# Designing a minibinder against a Caenorhabditis angaria DOMON domain protein

Target, a DOMON domain-containing protein from Caenorhabditis angaria (possibly one domain of it): MLAKLFILLISINSAFSATCSFSRSNIVASWKYTNNAIQISFTNRNIQNNQWTAIAFGQSMQNLSVIIFQVMNNQVTVRTGVTTGYGPPTLDSSLKASPQYVNLSGTTLNAVVNVPMSFNGMQLSSCQTWNFVESGPIQNGAIGHHTSSPFSVNNVCPTQCR

Starting binder, 78 residues: DDDFDDSLMESFRRFLRKNLRAIRKFARENGVDESLLEAYLLFEYIASSGGSGSSSQYQVFSPSQQRAMKRLFEKLMQ

The two are predicted to dock like this:
């Protein structure tokens, strides 16, 4: 009985740790709440010319808010938008997030983006599912269907990441 | 979870904790946002030296700040 209580106390303490980073395959990301925004550091180790990579917020393809990094002519274009289904996202006419740093060196993309707490209707002040897309093609200047399933991280509560 | 690799970020967090005083001092002395400096250090920690051609956009660091941050990273990794 005492040993089980000790194990439970250890488990409870671990459960209070917020999820503030993600690393899988070619994606490394971390995020923190600063200056009433979420600062996201994002790395993709293997992004090629004429590909895109993305961060998306939400649980349903009917309602995702997205940050997209497009690589064209070996240059990165940052776009934001929403999805309304499994088709291409509807891209914002002007950025709704604030890139602070973007670098492409060989096949490695490094970016820092500040995202407002309300991002295209997605309330990042609340816990949300975050999704990471490793790559998809750019076809005739348009975002094509991603080539592998996104990585999803449930219950990301970014305001707990200081 | 089987494919989730925490070792990189745990190693980086140890690197940050070990060098926290030096990182904070550098940020104050060079007028660099500490959070942005930590992000820069993470990028350097992930990558070996990037020797291939590159494209940089959306820069909050001056060229002199970038050189200084690179020297800081190299010193901390010795």
């Amino acid at each position: 009985m005492l040993a089980k209580l000790f194990i439970l106390l250890i488990s409870i303490n671990s459960a209070f740790s917020a999820t503030c980073s993600f690393s899988r395959s070619n994606i490394v990301a971390s995020w923190k709440y600063t200056n009433n925004a979420i600062q996201i550091s994002f790395t993709n180790r293997n992004i090629q010319n004429n590909q895109w990579t993305a961060i998306a917020f939400g649980q349903s393809m009917q309602n995702l808010s997205v940050i997209i990094f497009q690589v064209m002519n070996n240059q990165v274009t940052v776009r934001t938008g929403v999805t309304t289904g499994y088709g291409p996202p509807t891209l914002d006419s002007s950025l709704k997030a604030s890139p602070q740093y973007v670098n492409l060196s060989g096949t490695t993309l490094n970016a820092v983006v500040n995202v407002p707490m309300s991002f295209n209707g997605m309330q990042l002040s609340s816990c949300q599912t975050w999704n990471f897309v490793e790559s998809g093609p750019i076809q005739n200047g348009a975002i094509g269907h991603h080539t592998s399933s996104p990585f999803s991280v449930n219950n990301v509560c970014p305001t707990q990441c200081r | 979870d089987d494919d989730f690799d925490d070792s990189l970020m745990e190693s980086f967090r140890r690197f940050l904790r070990k060098n926290l005083r030096a990182i904070r001092k550098f940020a104050r002395e060079n007028g660099v946002d500490e959070s942005l400096l930590e992000a820069y250090l993470l990028f350097e920690y992930i990558a070996s030296s990037g020797g291939s051609g590159s494209s940089s956009q959306y820069q909050v660091f001056s060229p002199s700040q970038q050189r200084a941050m690179k020297r800081l990273f190299e010193k901390l990794m010795q």

The site lies mostly on the target's β-strands, including the stretches from Ser21 to Thr43 and from Pro99 to Val112. The binder meets it with two helices, a short strand and several loops. All structures are computed rather than measured, and each outcome comes from comparing one modelled interface with another.

## The binder's strand and the loop before it

Problem. What does p.Ser56Pro, just before the binder's strand, do to the starting design?

Solution. The mutant outperforms the start in silico and becomes the best design so far. Ser56 hydrogen-bonded to target Asn103, whereas proline rests against both Asn103 and Tyr101. The binder shifts: its Ser55 loses a backbone hydrogen bond to target Leu104, and its Tyr58 switches backbone partner from target Tyr101 to Val102. Proline's ring may supply nonpolar surface while stiffening the approach to the strand.

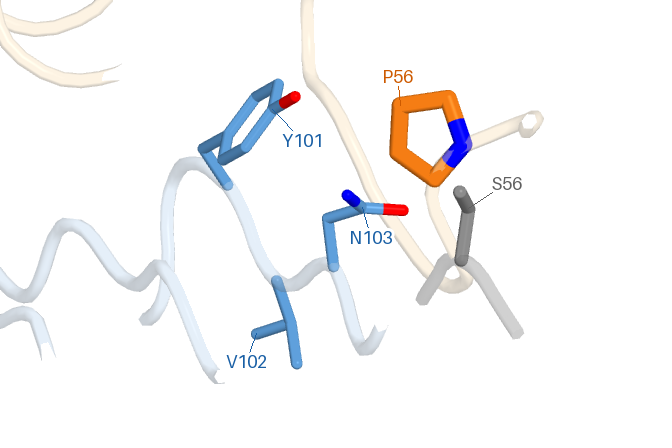
The p.Ser56Pro mutation beside target Tyr101, Val102 and Asn103, with the old side chain gray, the new one orange and target residues blue. Dashes in these pictures mark polar contacts in a single prediction; some don't hold up in repeat predictions, and the text doesn't count them.

Problem. With Pro56 in place, how does p.Gln59Arg in the strand fare?

Solution. It is predicted to be strongly deleterious and is dropped. Gln59 lay against target Tyr101, but arginine finds no lasting partner. The binder moves, and its Val60 loses a backbone hydrogen bond to target Gln100. A long, charged side chain seems to fit poorly here.

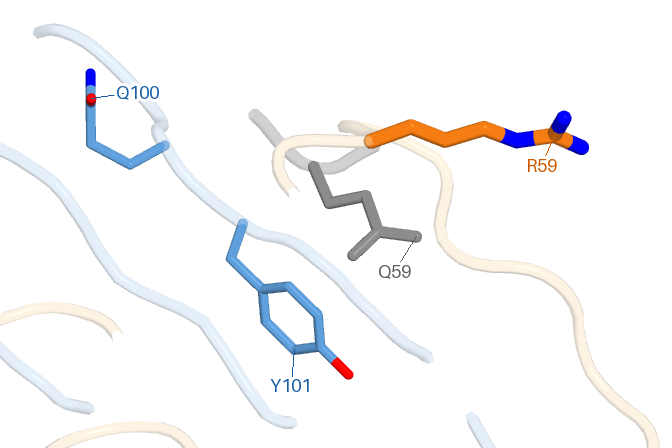
The p.Gln59Arg mutation with target Gln100 and Tyr101.

## Helices and loops around the strand

Problem. What follows from p.Ser7Met in the binder's first helix?

Solution. This mutant badly underperforms the best design so far in silico. Neither side chain touches the target consistently, yet the binder shifts, its Ser54 losing a hydrogen bond to target Asn103 and its Pro56 leaving Tyr101. Local contacts do not explain why.

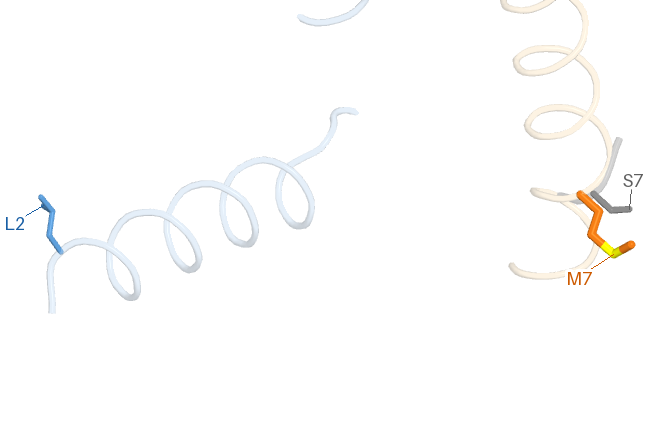
The p.Ser7Met mutation with target Leu2.

Problem. How does p.Ser35Arg in the second helix compare?

Solution. The predicted effect is severely deleterious. The backbone of Ser35 hydrogen-bonded to target Gln39, while the mutant cannot be placed on the target with confidence. Arginine may crowd this close approach or be repelled by nearby target Lys32.

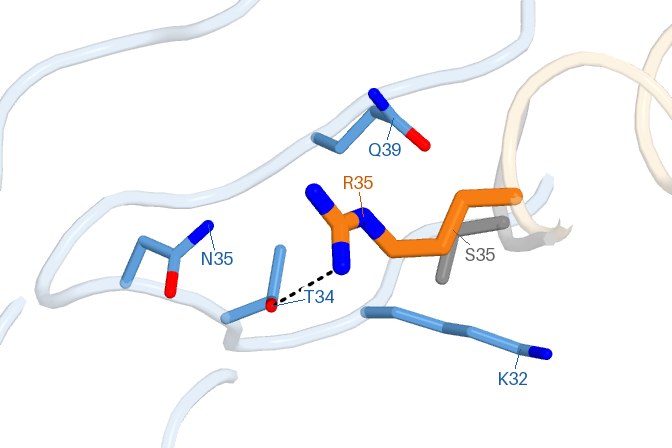
The p.Ser35Arg mutation with target Lys32, Thr34, Asn35 and Gln39.

Problem. What happens with p.Phe61Arg, in the loop after the strand?

Solution. In silico, it underperforms by a wide margin. Phe61 sat against target Tyr101, and arginine makes no stable contact in its place. The shifted binder gains contacts with target Phe22 and Ser23 but loses others, including that of its Pro56 with Tyr101. The pairing of aromatic rings probably helps seat this segment.

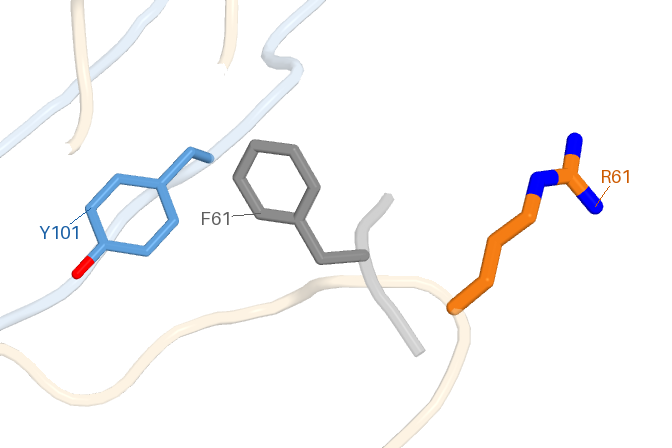
The p.Phe61Arg mutation with target Tyr101.

Problem. How does the first helix respond to p.Leu8Tyr?

Solution. The mutation is predicted to be deleterious. Leu8 nestled against target Val28, whereas tyrosine only grazes target Arg45. Binder Ser54 also loses its hydrogen bond to target Asn103. A branched aliphatic side chain appears to match the valine better than a long, polar-tipped ring.

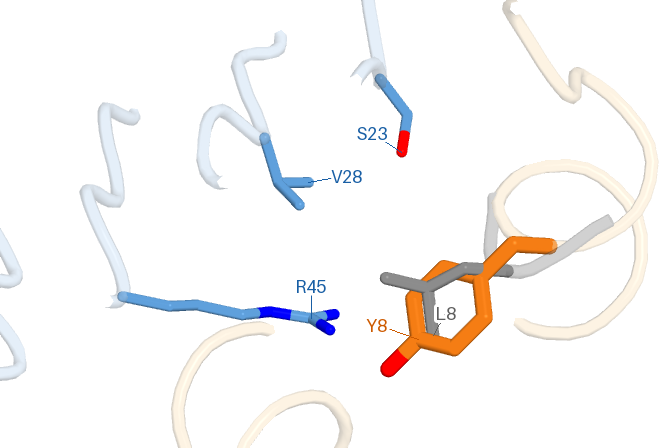
The p.Leu8Tyr mutation with target Ser23, Val28 and Arg45.

## The second helix and the strand

Problem. What is the joint effect of p.Phe43Leu in the second helix and p.Tyr58Leu in the strand?

Solution. The double mutant greatly underperforms in silico. Phe43 covered target Ser41, Tyr101, Asn110, Ala111 and Val112. Tyr58 lay along target Pro99, Gln100 and Val102, with a backbone hydrogen bond to the last. With the leucines, no reliable binding position emerges. They may be too small for these surfaces, though neither can be blamed alone.

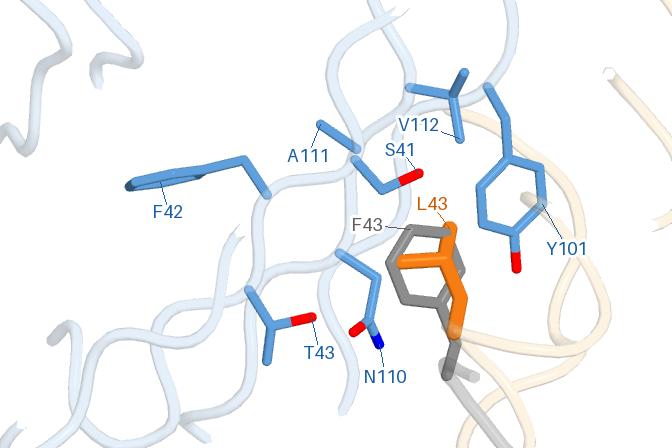
The p.Phe43Leu mutation among target Ser41, Thr43, Tyr101, Asn110, Ala111 and Val112.

Problem. How does p.Gln57Trp in the strand turn out?

Solution. It is predicted to be neutral and is not carried forward. Gln57 touched target Gln75 and Val76 and hydrogen-bonded to the backbones of Val76 and Val102. Tryptophan instead lies against target Val28 and Thr43, with the binder docked differently. The tie therefore does not show that tryptophan suits glutamine's original place.

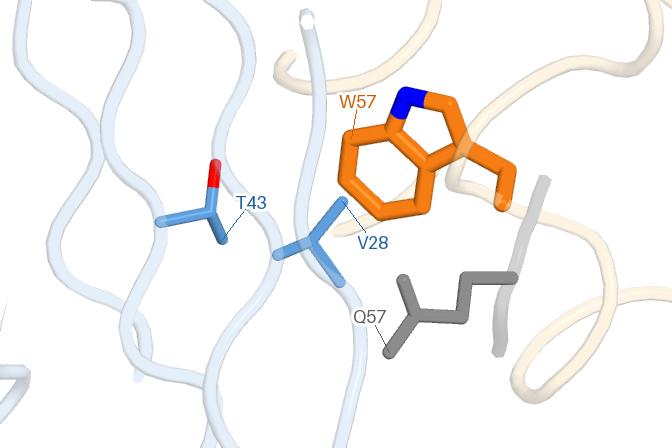
The p.Gln57Trp mutation with target Val28 and Thr43, the old binder overlaid on the new pose.

Problem. What does p.Val60Thr, just past the strand, change?

Solution. The prediction is strongly deleterious, despite the similar shapes. Threonine still touches target Gln100 but lacks valine's backbone hydrogen bond to it. Binder Pro56 also leaves target Tyr101 and Asn103, although binder Phe4 gains contacts elsewhere. Exchanging a methyl for a hydroxyl may unsettle the pairing of the backbones.

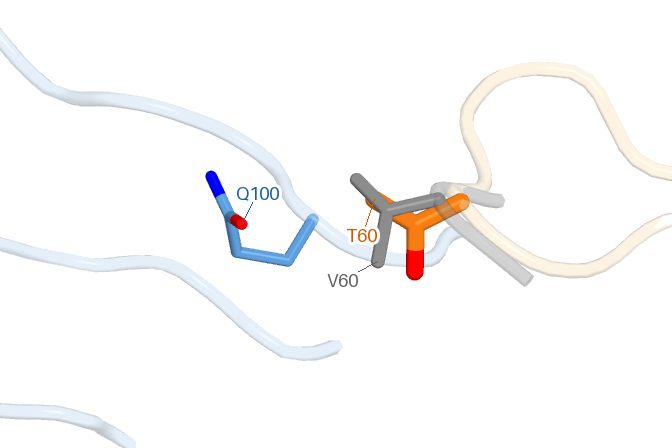
The p.Val60Thr mutation with target Gln100.

## Helix surfaces and the strand's flanks

Problem. How do p.Arg14Tyr in the first helix and p.Pro56Arg before the strand fare together?

Solution. They underperform heavily in silico. Binder position 14 has no regular target contact either way. Arg56 only brushes target Tyr101, Val102 and Asn103, and the shifted binder loses the backbone hydrogen bond from its Val60 to target Gln100. Losing proline's snug fit is a plausible cause, but the mutations are not separated here.

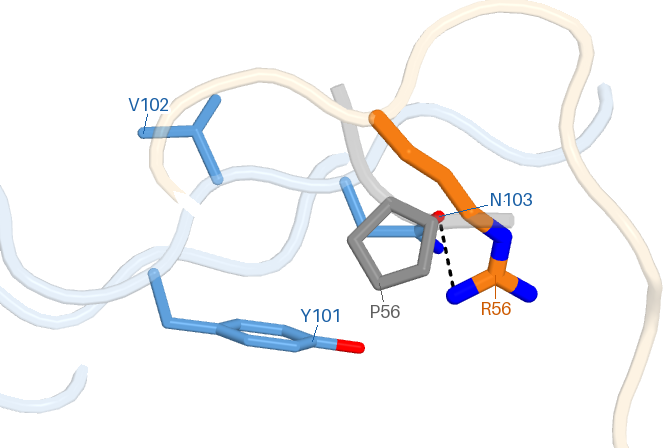
The p.Pro56Arg mutation with target Tyr101, Val102 and Asn103.

Problem. What comes of p.Leu36Asp in the second helix with p.Val60Glu after the strand?

Solution. The pair is predicted to be highly deleterious. Both original residues leaned on target Gln100, and Leu36 also reached Val112. The mutant's placement is uncertain. Neighbouring carboxylates would be costly to bury and could repel each other, though their individual shares are unknown.

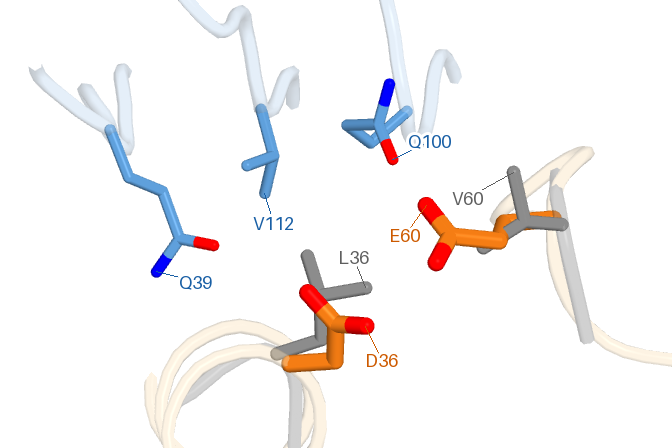
The p.Leu36Asp and p.Val60Glu mutations with target Gln39, Gln100 and Val112, the mutant overlaid on the earlier pose.

Problem. What is the effect of p.Ala39Trp in the second helix?

Solution. The mutant underperforms drastically in silico. Ala39 made only light contact with target Ser41 and Val112, and with tryptophan the binder has no dependable docking position. Light contact need not mean spare room: the large indole probably keeps the helix from settling.

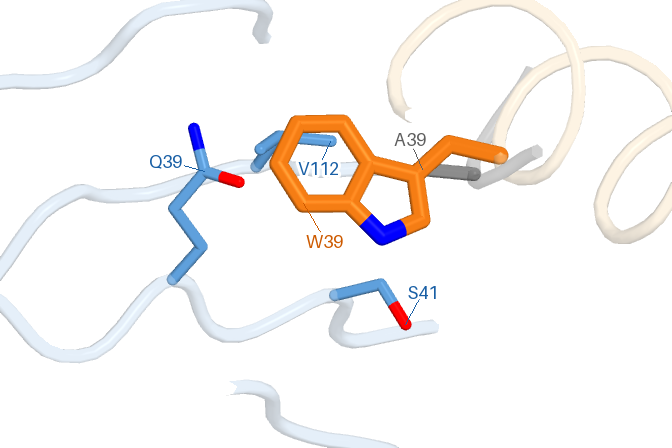
The p.Ala39Trp mutation with target Gln39, Ser41 and Val112.

Problem. How does p.Arg13Gln in the first helix compare?

Solution. The computed effect is neutral, and Arg13 stays. Arginine hydrogen-bonded to target Ser21, while glutamine has no persistent partner. That bond seems to add little, perhaps because water can satisfy the same groups.

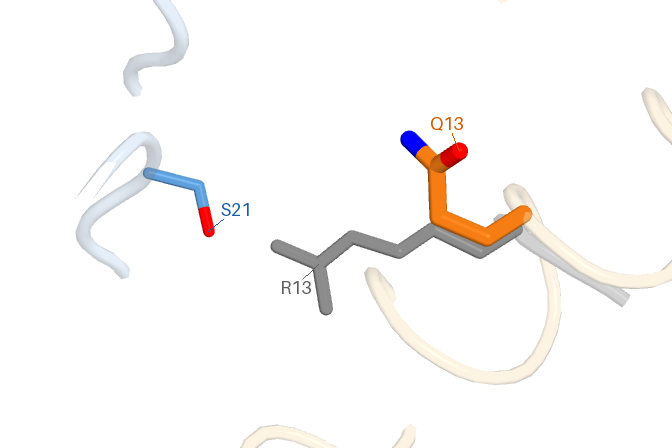
The p.Arg13Gln mutation with target Ser21.

## Facing target Tyr101

Problem. What happens when the second helix carries both p.Tyr40Val and p.Phe43Trp?

Solution. A large deleterious effect is predicted. Tyr40 and Phe43 both pressed on target Tyr101, and the mutant yields no trustworthy arrangement on the target. Valine may leave a gap, tryptophan may overfill its space, or both.

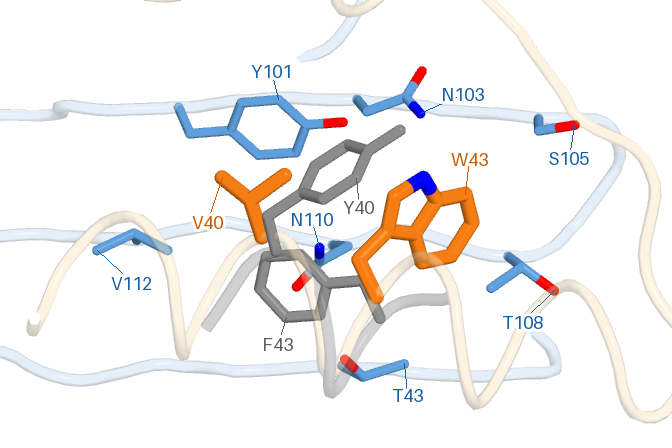
The p.Tyr40Val and p.Phe43Trp mutations with target Thr43, Tyr101, Asn103, Asn110 and Val112.

Problem. What results from p.Glu10Phe in the first helix with p.Phe43Glu in the second?

Solution. In silico, this combination underperforms severely. Binder position 10 makes no lasting contact before or after. In a shifted complex, Glu43 touches target Tyr101 and hydrogen-bonds to Asn103, Ser105 and Asn110, but abandons Ser41, Ala111 and Val112. Binder Glu38 loses its salt bridge to target Lys32, which binder Asp33 takes up. New polar bonds apparently cannot replace the ring's packing, although Phe10 may share responsibility.

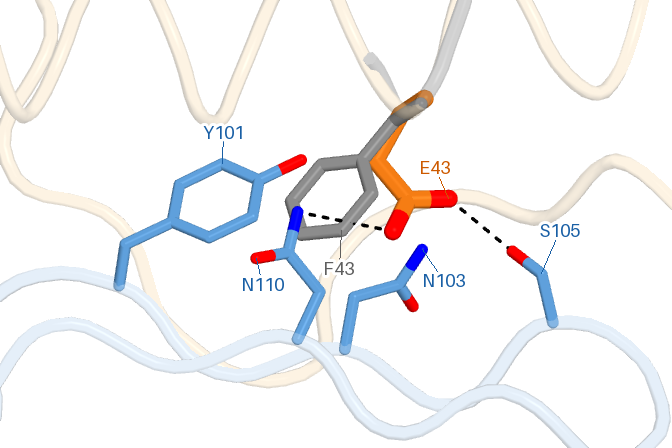
The p.Phe43Glu mutation with target Tyr101, Asn103, Ser105 and Asn110, the old binder overlaid on the new pose.

Problem. How does p.Gln59Ser in the strand fare?

Solution. It is predicted to be beneficial and joins Pro56 in the best design so far. Serine touches target Tyr101 just as glutamine did, so the contacts alone do not explain the gain. Taken with the arginine result, it suggests that a short, uncharged side chain fits most easily here.

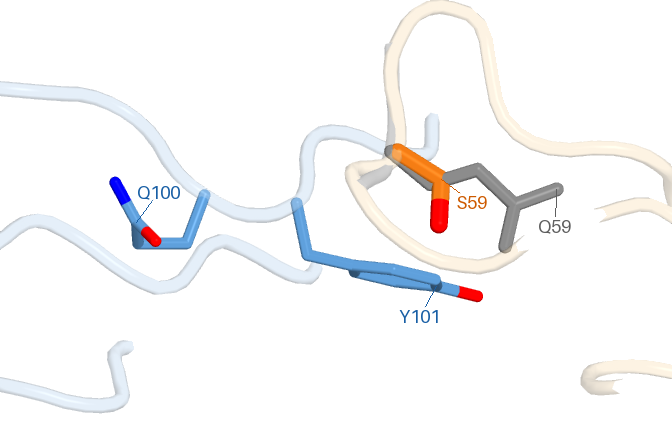
The p.Gln59Ser mutation with target Gln100 and Tyr101.

## The connecting loop and the second helix

Problem. What do p.Ser48Lys and p.Ser49Asp do in the loop following the second helix?

Solution. Together they outperform the best design so far in silico, and both are kept. Neither position holds a target contact before or after, but binder Ser52 gains a hydrogen bond to target Ser105. The charged pair may favor a useful loop shape, though neither mutation can be credited separately.

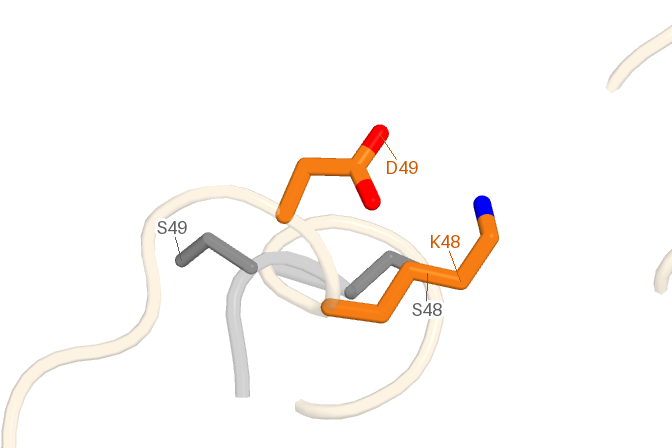
The p.Ser48Lys and p.Ser49Asp mutations, with no target residue close enough to draw.

Problem. What does p.Glu38Asp in the second helix change?

Solution. This mutant performs on a par with the best design so far in silico, so Glu38 remains. Both side chains form a salt bridge with target Lys32, suggesting that either length delivers the charge adequately.

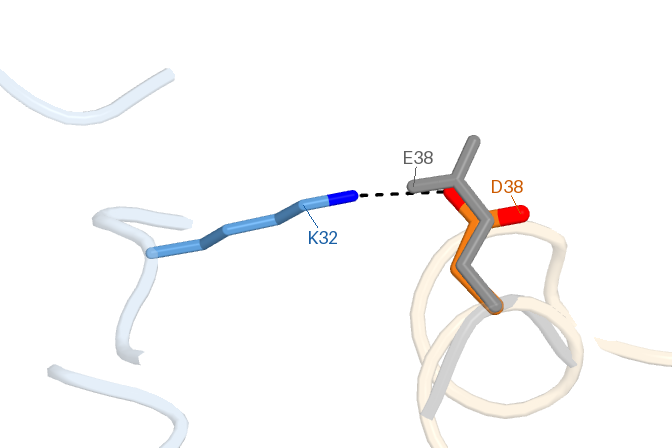
The p.Glu38Asp mutation with target Lys32.

## The whole interface

The best design overall carries p.Ser48Lys, p.Ser49Asp, p.Ser56Pro and p.Gln59Ser. It far outperforms the start in silico, and its interface is predicted with confidence.

Final binder: DDDFDDSLMESFRRFLRKNLRAIRKFARENGVDESLLEAYLLFEYIAKDGGSGSSPQYSVFSPSQQRAMKRLFEKLMQ

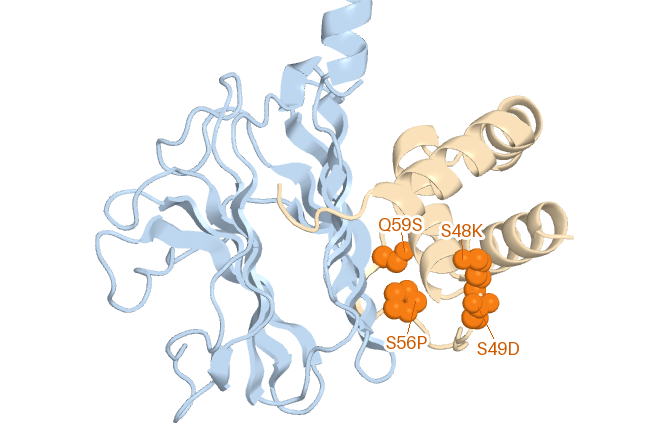
The whole final complex, with the target pale blue, the binder pale orange and side chains that differ from the start as orange spheres.

The predictions favor a binder that surrounds target Tyr101 and pairs its backbone with the same target strand, through binder Gln57 and Tyr58 to Val102 and binder Val60 to Gln100. Along this segment, the preferred side chains are proline at binder position 56, a small serine at 59, nonpolar valine at 60 and an aromatic ring at 61. Lys48 with Asp49 is favored in the preceding loop, which hydrogen-bonds to target Asn103 and Ser105.

On the helices, the models favor leucine at binder position 8 against target Val28, small residues at 35 and 39, and either acid at 38 opposite target Lys32. Binder Leu36, Tyr40, Phe43 and Tyr58 provide packing that looks worth preserving, although they were changed only in double mutants. The hydrogen bond from binder Arg13 appears dispensable.

The predictions argue against bulk where the second helix runs close to the target, against arginine at binder positions 35, 59 and 61, and against trading nonpolar packing for polar or charged groups. They also warrant care at positions without direct contacts, since methionine at binder position 7 is enough to shift the modelled complex.